The target is a zinc finger DksA/TraR C4-type domain-containing protein from Chloroflexota: MPKNYTELRQILQAKEQNLSHQLESIESRVLEEGVGYSNHMADAGSEVFEQGRNVGLRRQLTRSYEDVQRASKKFDDGTYGICESCGGIINTPRLEVLPAARYCITCATRLESRR

The starting binder is an antibody Fv: VH: EVQLVQSGAEVKKPGASVKVSCKASGYTSTEFIMYWVRQAPGQGLEWIGEIPNFLDYINFNEKFKSRATLTVDTSTSTAYLELSSLRSEDTAVYYCARRGSYDYWGQGTLVTVSS VL: DIQMTQSPSSLSASVGDRVTITCKASQNIDKVLAWFQQKPGKAPKGLIYSADKLASGVPSRFSGSGSGTDFTLTISSLQPEDFATYYCQQRRKLPLTFGQGTKVEIK

The site centres on the target's loop-rich stretch from Asp77 to Pro93, flanked by its N-terminal segment and a helix bearing Arg110 and Arg114. Binder residues carry H: or L: for the heavy or light chain, each numbered sequentially, and target residues have no prefix. All structures and binding changes here are computed, not measured. The starting design has no reliably predicted pose.

## Mutant 1: light position 96

Does L:Leu96 to Tyr compromise predicted binding relative to the starting design?

Result: Yes, it does. Neither version of this CDR-L3 residue yields a dependable pose, so contacts cannot explain the drop. Leucine stays.

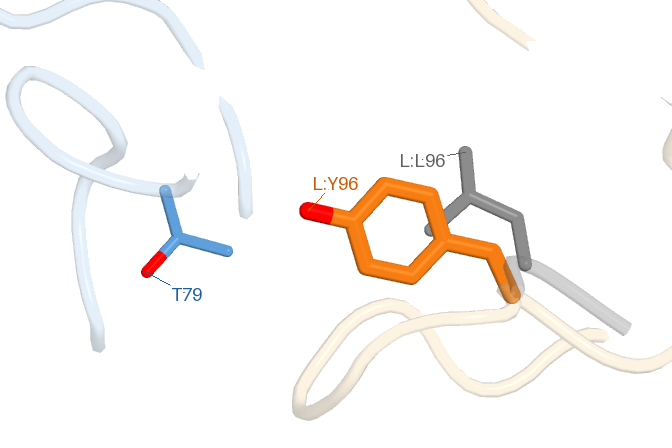
L:Leu96 to Tyr near target Thr79, with the old side chain gray, the new one orange and the target blue. Each close-up shows one of several predicted models, with close polar atoms joined by dashes; the description keeps to bonds found in a majority of the models.

## Mutant 2: H1, H3 and L3

Is the mutant combining H:Glu31 to Leu, H:Gly100 to Trp and L:Arg91 to Gln predicted to bind worse?

Result: Yes, it is worse. Two charges go and bulk arrives, but the pose stays uncertain and no single substitution can be blamed. None is kept.

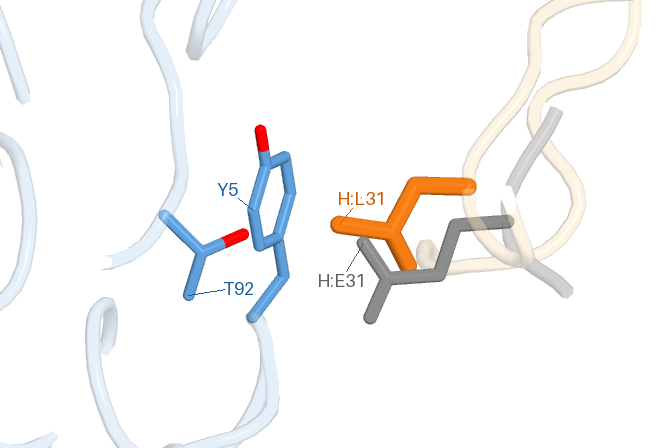
H:Glu31 to Leu near target Tyr5 and Thr92, with the old binder laid onto the new pose.

## Mutant 3: H2, H3 and L3

How is predicted binding affected by H:Phe54 to Asn, H:Arg99 to Phe and L:Arg91 to His?

Result: Negatively. There is still no trustworthy interface to show why, and the starting design stands.

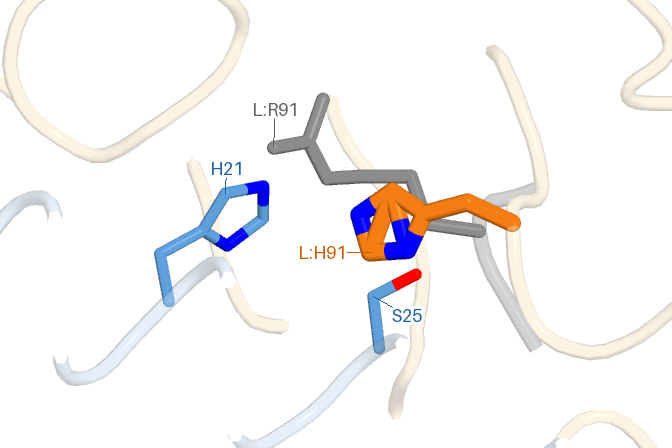
L:Arg91 to His near target His21 and Ser25, with the old binder laid onto the new pose.

## Mutant 4: heavy position 100

Does H:Gly100 to Trp alone leave predicted binding intact?

Result: Yes, essentially untouched. The large ring in CDR-H3 does not settle the pose and is not kept. This hints that mutant 2's decline involves its other substitutions.

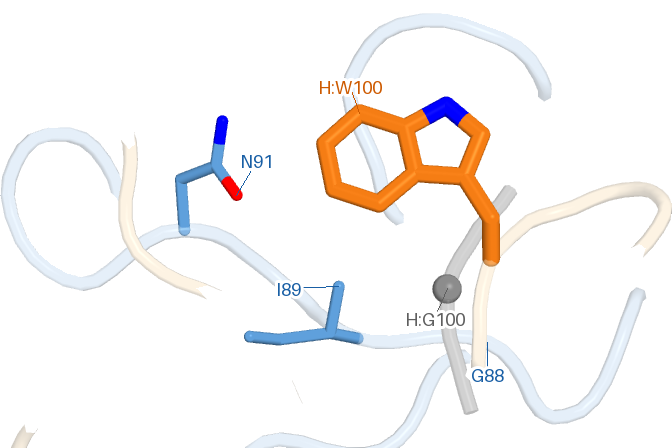
H:Gly100 to Trp near target Gly88, Ile89 and Asn91.

## Mutant 5: light position 94

Is the modelled interaction likely to be reinforced by L:Leu94 to Pro?

Result: Yes, likely reinforced. A definite pose emerges, with the CDR-L3 proline grazing Asp77, Gly78 and Thr79. Such faint contact suggests that proline helps by restricting the loop's shape. This becomes the best design so far.

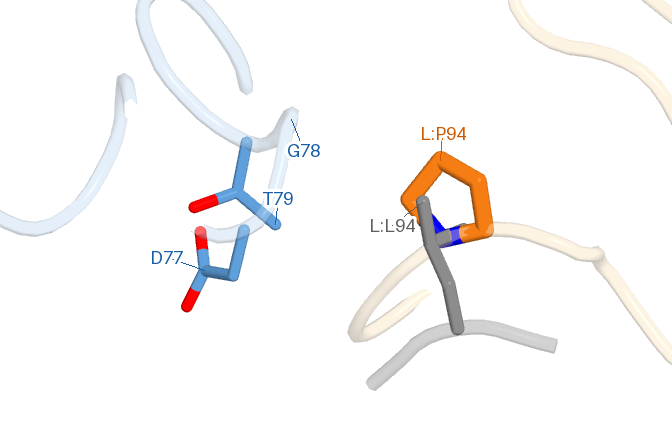
L:Leu94 to Pro near target Asp77, Gly78 and Thr79.

## Mutant 6: light position 32

Does L:Val32 to Tyr compromise predicted binding relative to the best design so far?

Result: Yes, severely. The CDR-L1 valine rests against Ser85, whereas tyrosine leaves no reliable pose. Its ring may be too large for the space, and valine stays.

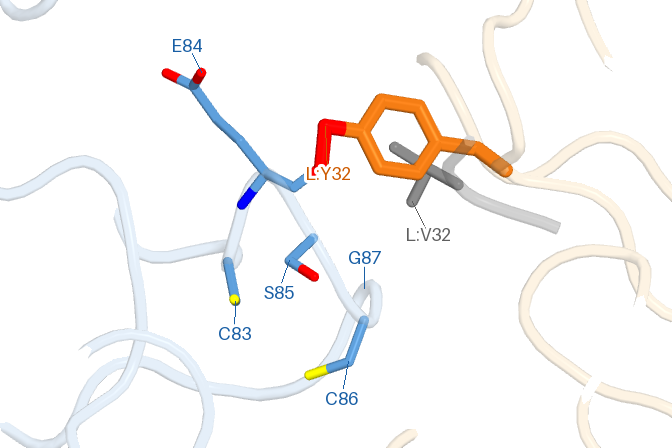
L:Val32 to Tyr beside target Cys83 through Gly87.

## Mutant 7: light position 50

Is the L:Ser50 to Phe mutant expected to be worse at binding the target?

Result: Yes, far worse. The CDR-L2 serine hydrogen-bonds to the Ser85 side chain and the backbone of Ser85 and Cys86. With phenylalanine the pose becomes uncertain, plausibly because a bulky ring cannot replace a small hydroxyl against a polar loop. Serine stays.

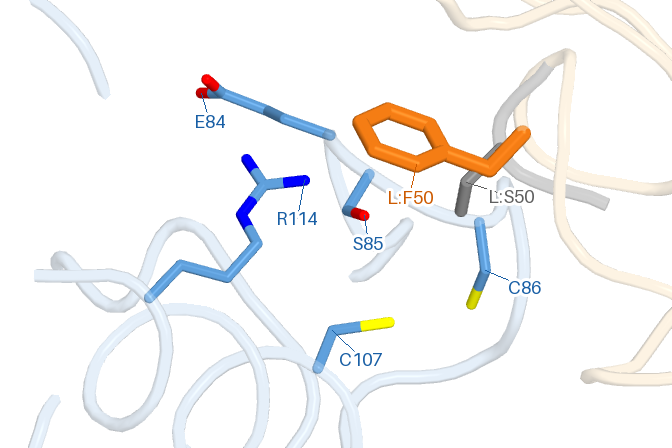
L:Ser50 to Phe near target Ser85, Cys86, Cys107 and Arg114.

## Mutant 8: H2, L2 and L3

How does computed binding respond to H:Asn59 to Ile, L:Ser50 to Asp and L:Arg92 to Ser?

Result: Very negatively. The binder no longer docks convincingly, and all three are discarded. Beforehand, H:Asn59 only brushes Gly78 and L:Arg92 only brushes Thr79, so disruption of L:Ser50's hydrogen bonds is the leading suspect, though it is not isolated here.

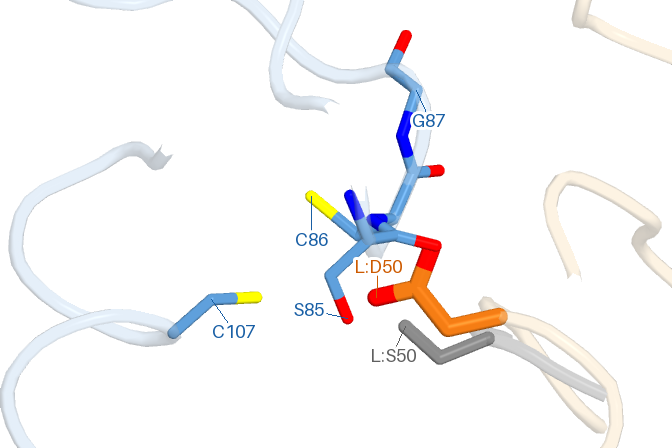
L:Ser50 to Asp near target Ser85, Cys86 and Gly87, with the mutant laid onto the earlier pose.

## Mutant 9: heavy position 56

Does H:Asp56 to Ser leave modelled binding intact?

Result: Yes, it is about the same. This CDR-H2 position trades a glancing contact with Thr6 for one with Tyr5. Nearby, H:Tyr57 gains packing against Gly78 and a hydrogen bond to the Tyr80 backbone, without net benefit. Aspartate stays.

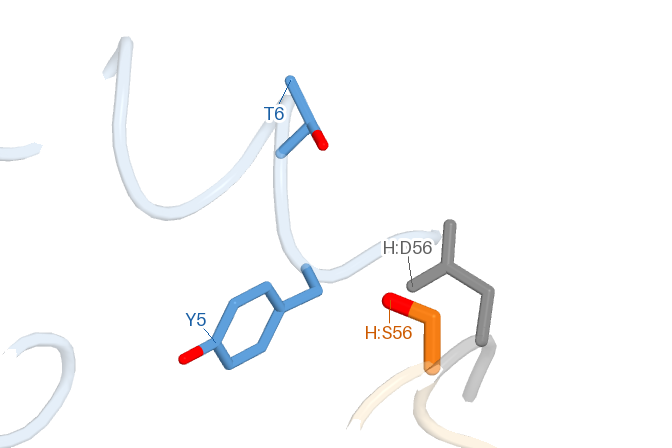
H:Asp56 to Ser near target Tyr5 and Thr6.

## Mutant 10: heavy position 57

Is H:Tyr57 to Lys likely to reinforce the predicted interaction?

Result: Yes, it likely does. Both side chains lie against Tyr5, so the gain may arise elsewhere: H:Phe54 and H:Asp56 now form backbone-to-backbone hydrogen bonds with Lys3, and H:Glu31 meets Asn91. The flexible lysine perhaps lets CDR-H2 settle along the target's N-terminal segment. It joins L:Pro94 in the best design so far.

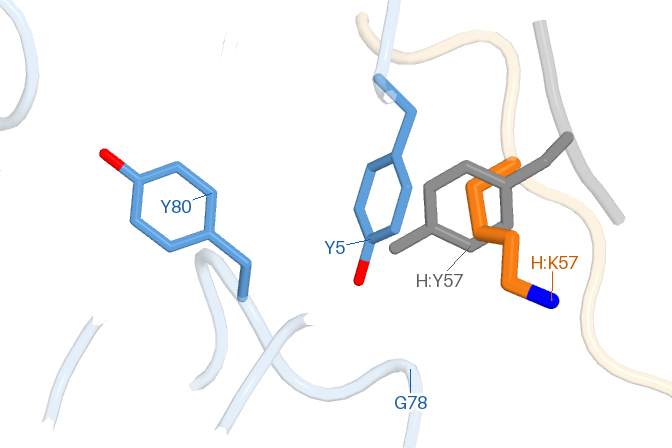
H:Tyr57 to Lys near target Tyr5, Gly78 and Tyr80.

## Mutant 11: light position 96 revisited

Does L:Leu96 to Tyr compromise predicted binding in this newer background?

Result: Yes, here too. Leucine makes no consistent contact, and tyrosine only skims Thr79. Meanwhile, H:Arg99 loses its packing against Ile82, and L:Ser50 loses hydrogen bonds to the Ser85 side chain and Cys86 backbone. The added bulk may nudge neighbouring loops out of place. Leucine stays.

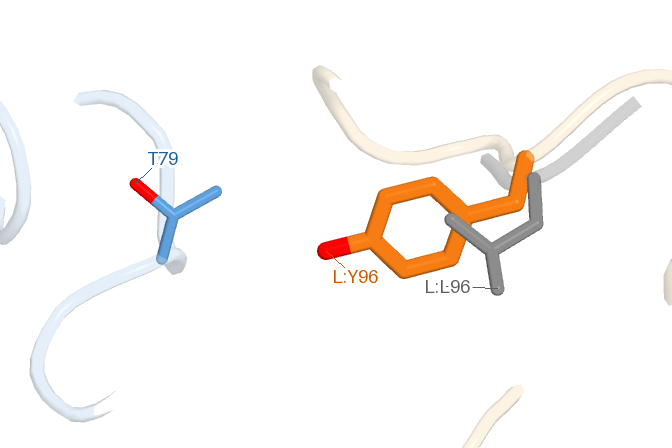
L:Leu96 to Tyr near target Thr79.

## Mutant 12: H1, L2 and L3

Is the mutant with H:Phe32 to Leu, L:Ser50 to Gly and L:Pro94 to Thr a worse predicted binder?

Result: Yes, much worse. No dependable pose remains. H:Phe32 has only marginal contact with Ile89 to lose, while the serine's hydroxyl and the helpful proline also go. Any of these could contribute, and the set is dropped.

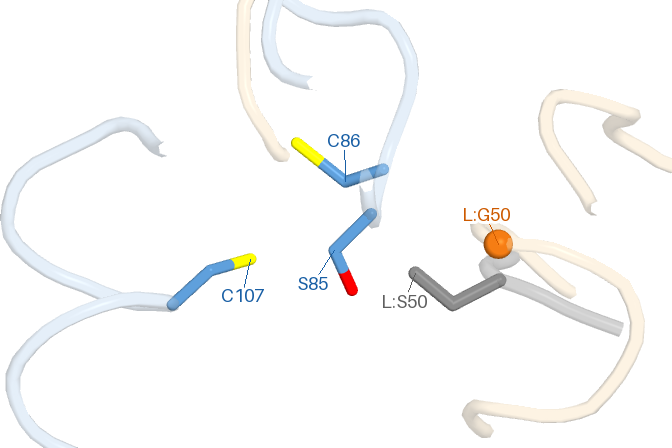
L:Ser50 to Gly near target Ser85, Cys86 and Cys107.

## Mutant 13: heavy position 54

How is predicted binding affected by H:Phe54 to His?

Result: Negatively. Phenylalanine sits against Ile89 and pairs its backbone with Lys3, while histidine merely grazes Pro2 and Asn4. H:Asp56 also loses hydrogen bonds to Lys3 and Asn4, and H:Glu31 loses its packing with Asn91. The more polar ring probably suits hydrophobic Ile89 less well. Phenylalanine stays.

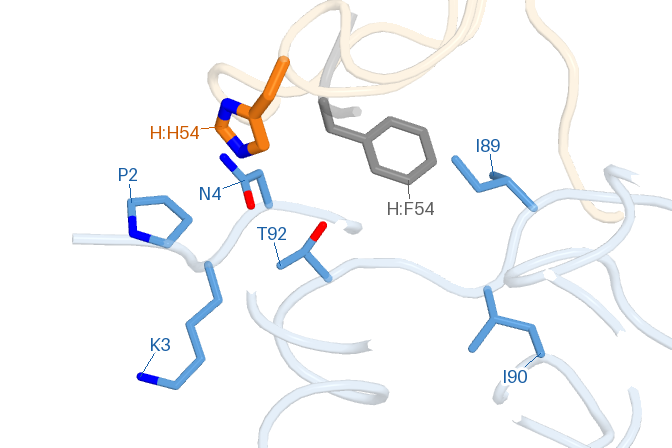
H:Phe54 to His near target Pro2, Lys3, Asn4 and Ile89.

## Mutant 14: H2 and L2

Do H:Phe54 to Ser, H:Asp56 to Ser and L:Ser50 to Asn leave computed binding intact?

Result: No, they impair it badly. The pose becomes unreliable. All three original residues engage the target, with H:Asp56 now hydrogen-bonding along Lys3, Asn4 and Tyr5, so its earlier tolerance of serine may no longer apply. The effects cannot be separated, and nothing is kept.

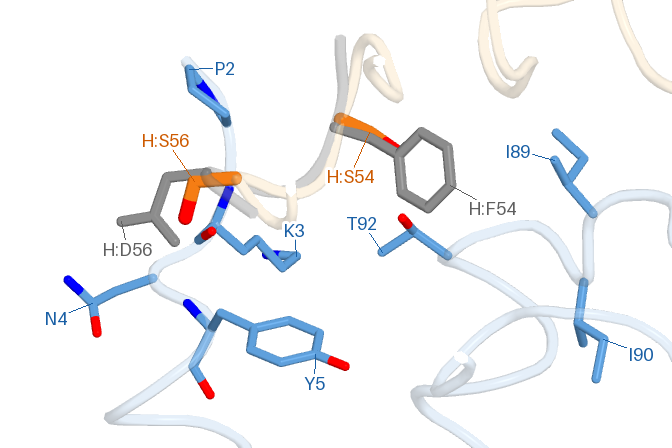
H:Phe54 to Ser and H:Asp56 to Ser near target Pro2 through Tyr5 and Ile89, with the mutant laid onto the earlier pose.

## Mutant 15: positions 52, 103 and 91

Is the modelled interaction likely to be reinforced by H:Pro52 to His, H:Asp103 to Arg and L:Arg91 to Tyr?

Result: Yes, likely reinforced. H:His52 packs against Ile89, where proline had no lasting contact. L:Tyr91 replaces arginine's hydrogen bond to the Cys86 backbone with one to the Ser85 backbone, and lies against Cys86 and Gly87. Neither residue at H:103 steadily touches the target.

The pose also shifts. H:Ile33 moves from Ile89 to Ile82, H:Leu55 meets Asn4 and Leu8, and H:Phe54 gives up Lys3 and Ile89. Better packing over the target loop may explain the gain, but no single substitution can claim it. All three carry forward.

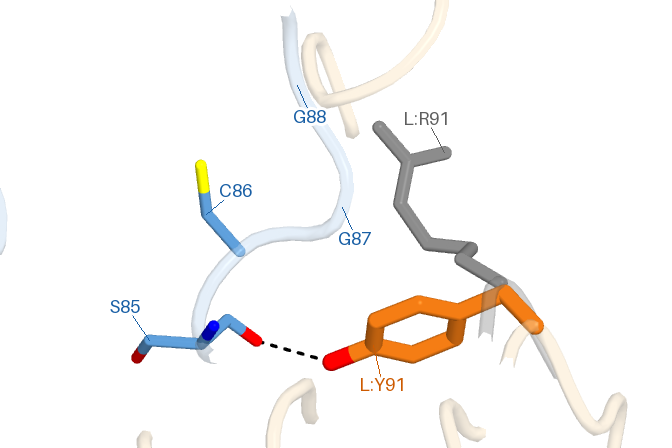
L:Arg91 to Tyr beside target Ser85 through Gly88.

## Mutant 16: heavy position 59

Does H:Asn59 to Ser compromise predicted binding relative to the best design so far?

Result: No, it matches it. The shorter serine loses the hydrogen bond to the Gly78 backbone, and H:Ile33 slips off Ile82. Possibly compensating, H:Asp56 gains packing with Asn4 and a hydrogen bond to the Tyr5 backbone. Asparagine stays.

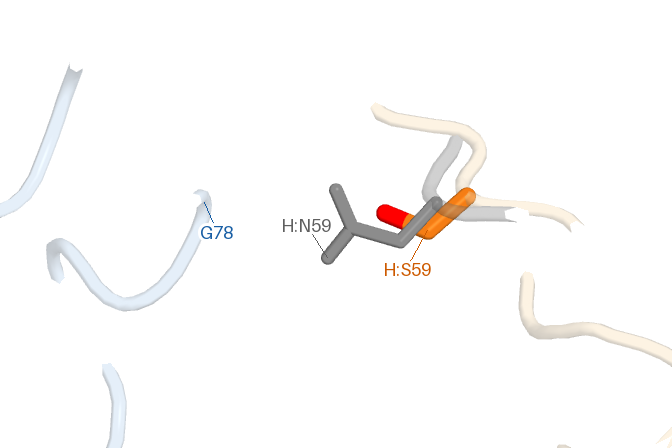
H:Asn59 to Ser near target Gly78.

## Mutant 17: H3, L1 and L2

Is the mutant with H:Gly100 to Tyr, L:Val32 to Tyr and L:Ser50 to Gly predicted to bind worse?

Result: Yes, far worse. Beforehand, H:Gly100 skims Cys86 through Gly88, L:Val32 brushes Glu84 and L:Ser50 rests on Ser85. Afterwards there is no credible pose. Crowding is plausible, since L:Val32 to Tyr alone is very damaging in mutant 6, but the others may contribute. None is kept.

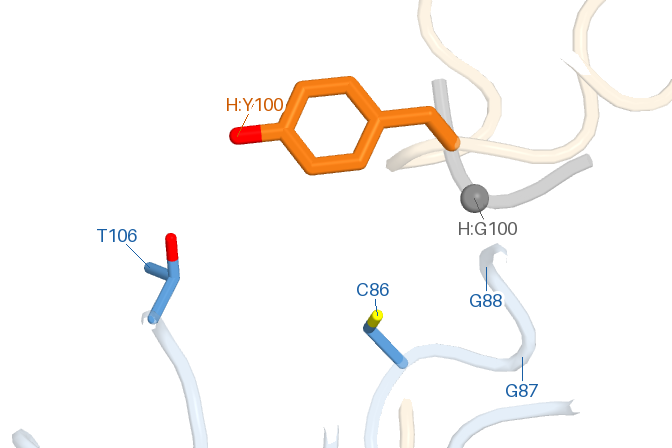
H:Gly100 to Tyr near target Cys86 through Gly88 and Thr106, with the mutant laid onto the earlier pose.

## What this target wants

The best design overall is mutant 15, which carries H:Pro52 to His, H:Tyr57 to Lys, H:Asp103 to Arg, L:Arg91 to Tyr and L:Leu94 to Pro. It has a confidently modelled interface and is predicted to bind far better than the start.

Its sequence is: VH: EVQLVQSGAEVKKPGASVKVSCKASGYTSTEFIMYWVRQAPGQGLEWIGEIHNFLDKINFNEKFKSRATLTVDTSTSTAYLELSSLRSEDTAVYYCARRGSYRYWGQGTLVTVSS VL: DIQMTQSPSSLSASVGDRVTITCKASQNIDKVLAWFQQKPGKAPKGLIYSADKLASGVPSRFSGSGSGTDFTLTISSLQPEDFATYYCQQYRKPPLTFGQGTKVEIK

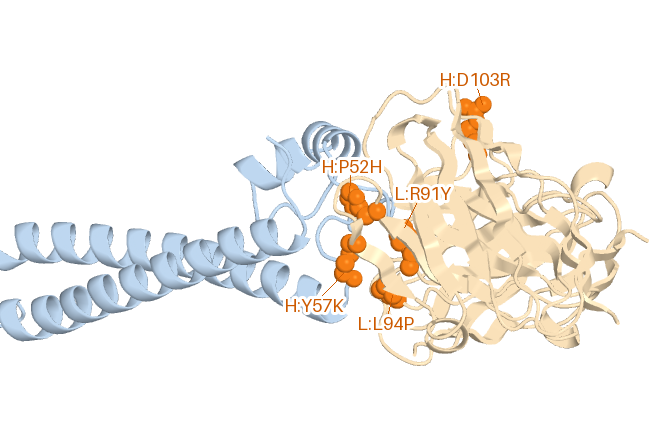
The final complex, with the target pale blue, the binder pale orange and side chains that differ from the start as orange spheres.

The predictions favor a binder that fits closely around target Ser85 to Gly87 and hydrogen-bonds to its backbone. L:Tyr91, H:Tyr102 and H:Arg99 supply those bonds, and L:Tyr49 adds a ring against Cys86. Beside them, compact side chains are preferred: serine at L:50 and valine at L:32. Proline at L:94 helps, probably by shaping its loop.

On the heavy chain, the favored design covers hydrophobic Ile82 with H:Ile33 and H:Arg99, and Ile89 with H:His52, while polar H:Glu31 hydrogen-bonds to Thr92. Aromatic H:Phe54, aliphatic H:Leu55 and flexible H:Lys57 pack along the target's N-terminal segment. The hydrogen bond from H:Asn59 appears dispensable, and L:Lys53 sits near like-charged Arg114, a possible weakness that remains untested.

The predictions argue against large aromatics at L:32, L:50 and L:96, and against histidine at H:54, at least in the backgrounds tried. Every mutant that replaces L:Ser50 is predicted to bind far worse, although only phenylalanine is tested alone.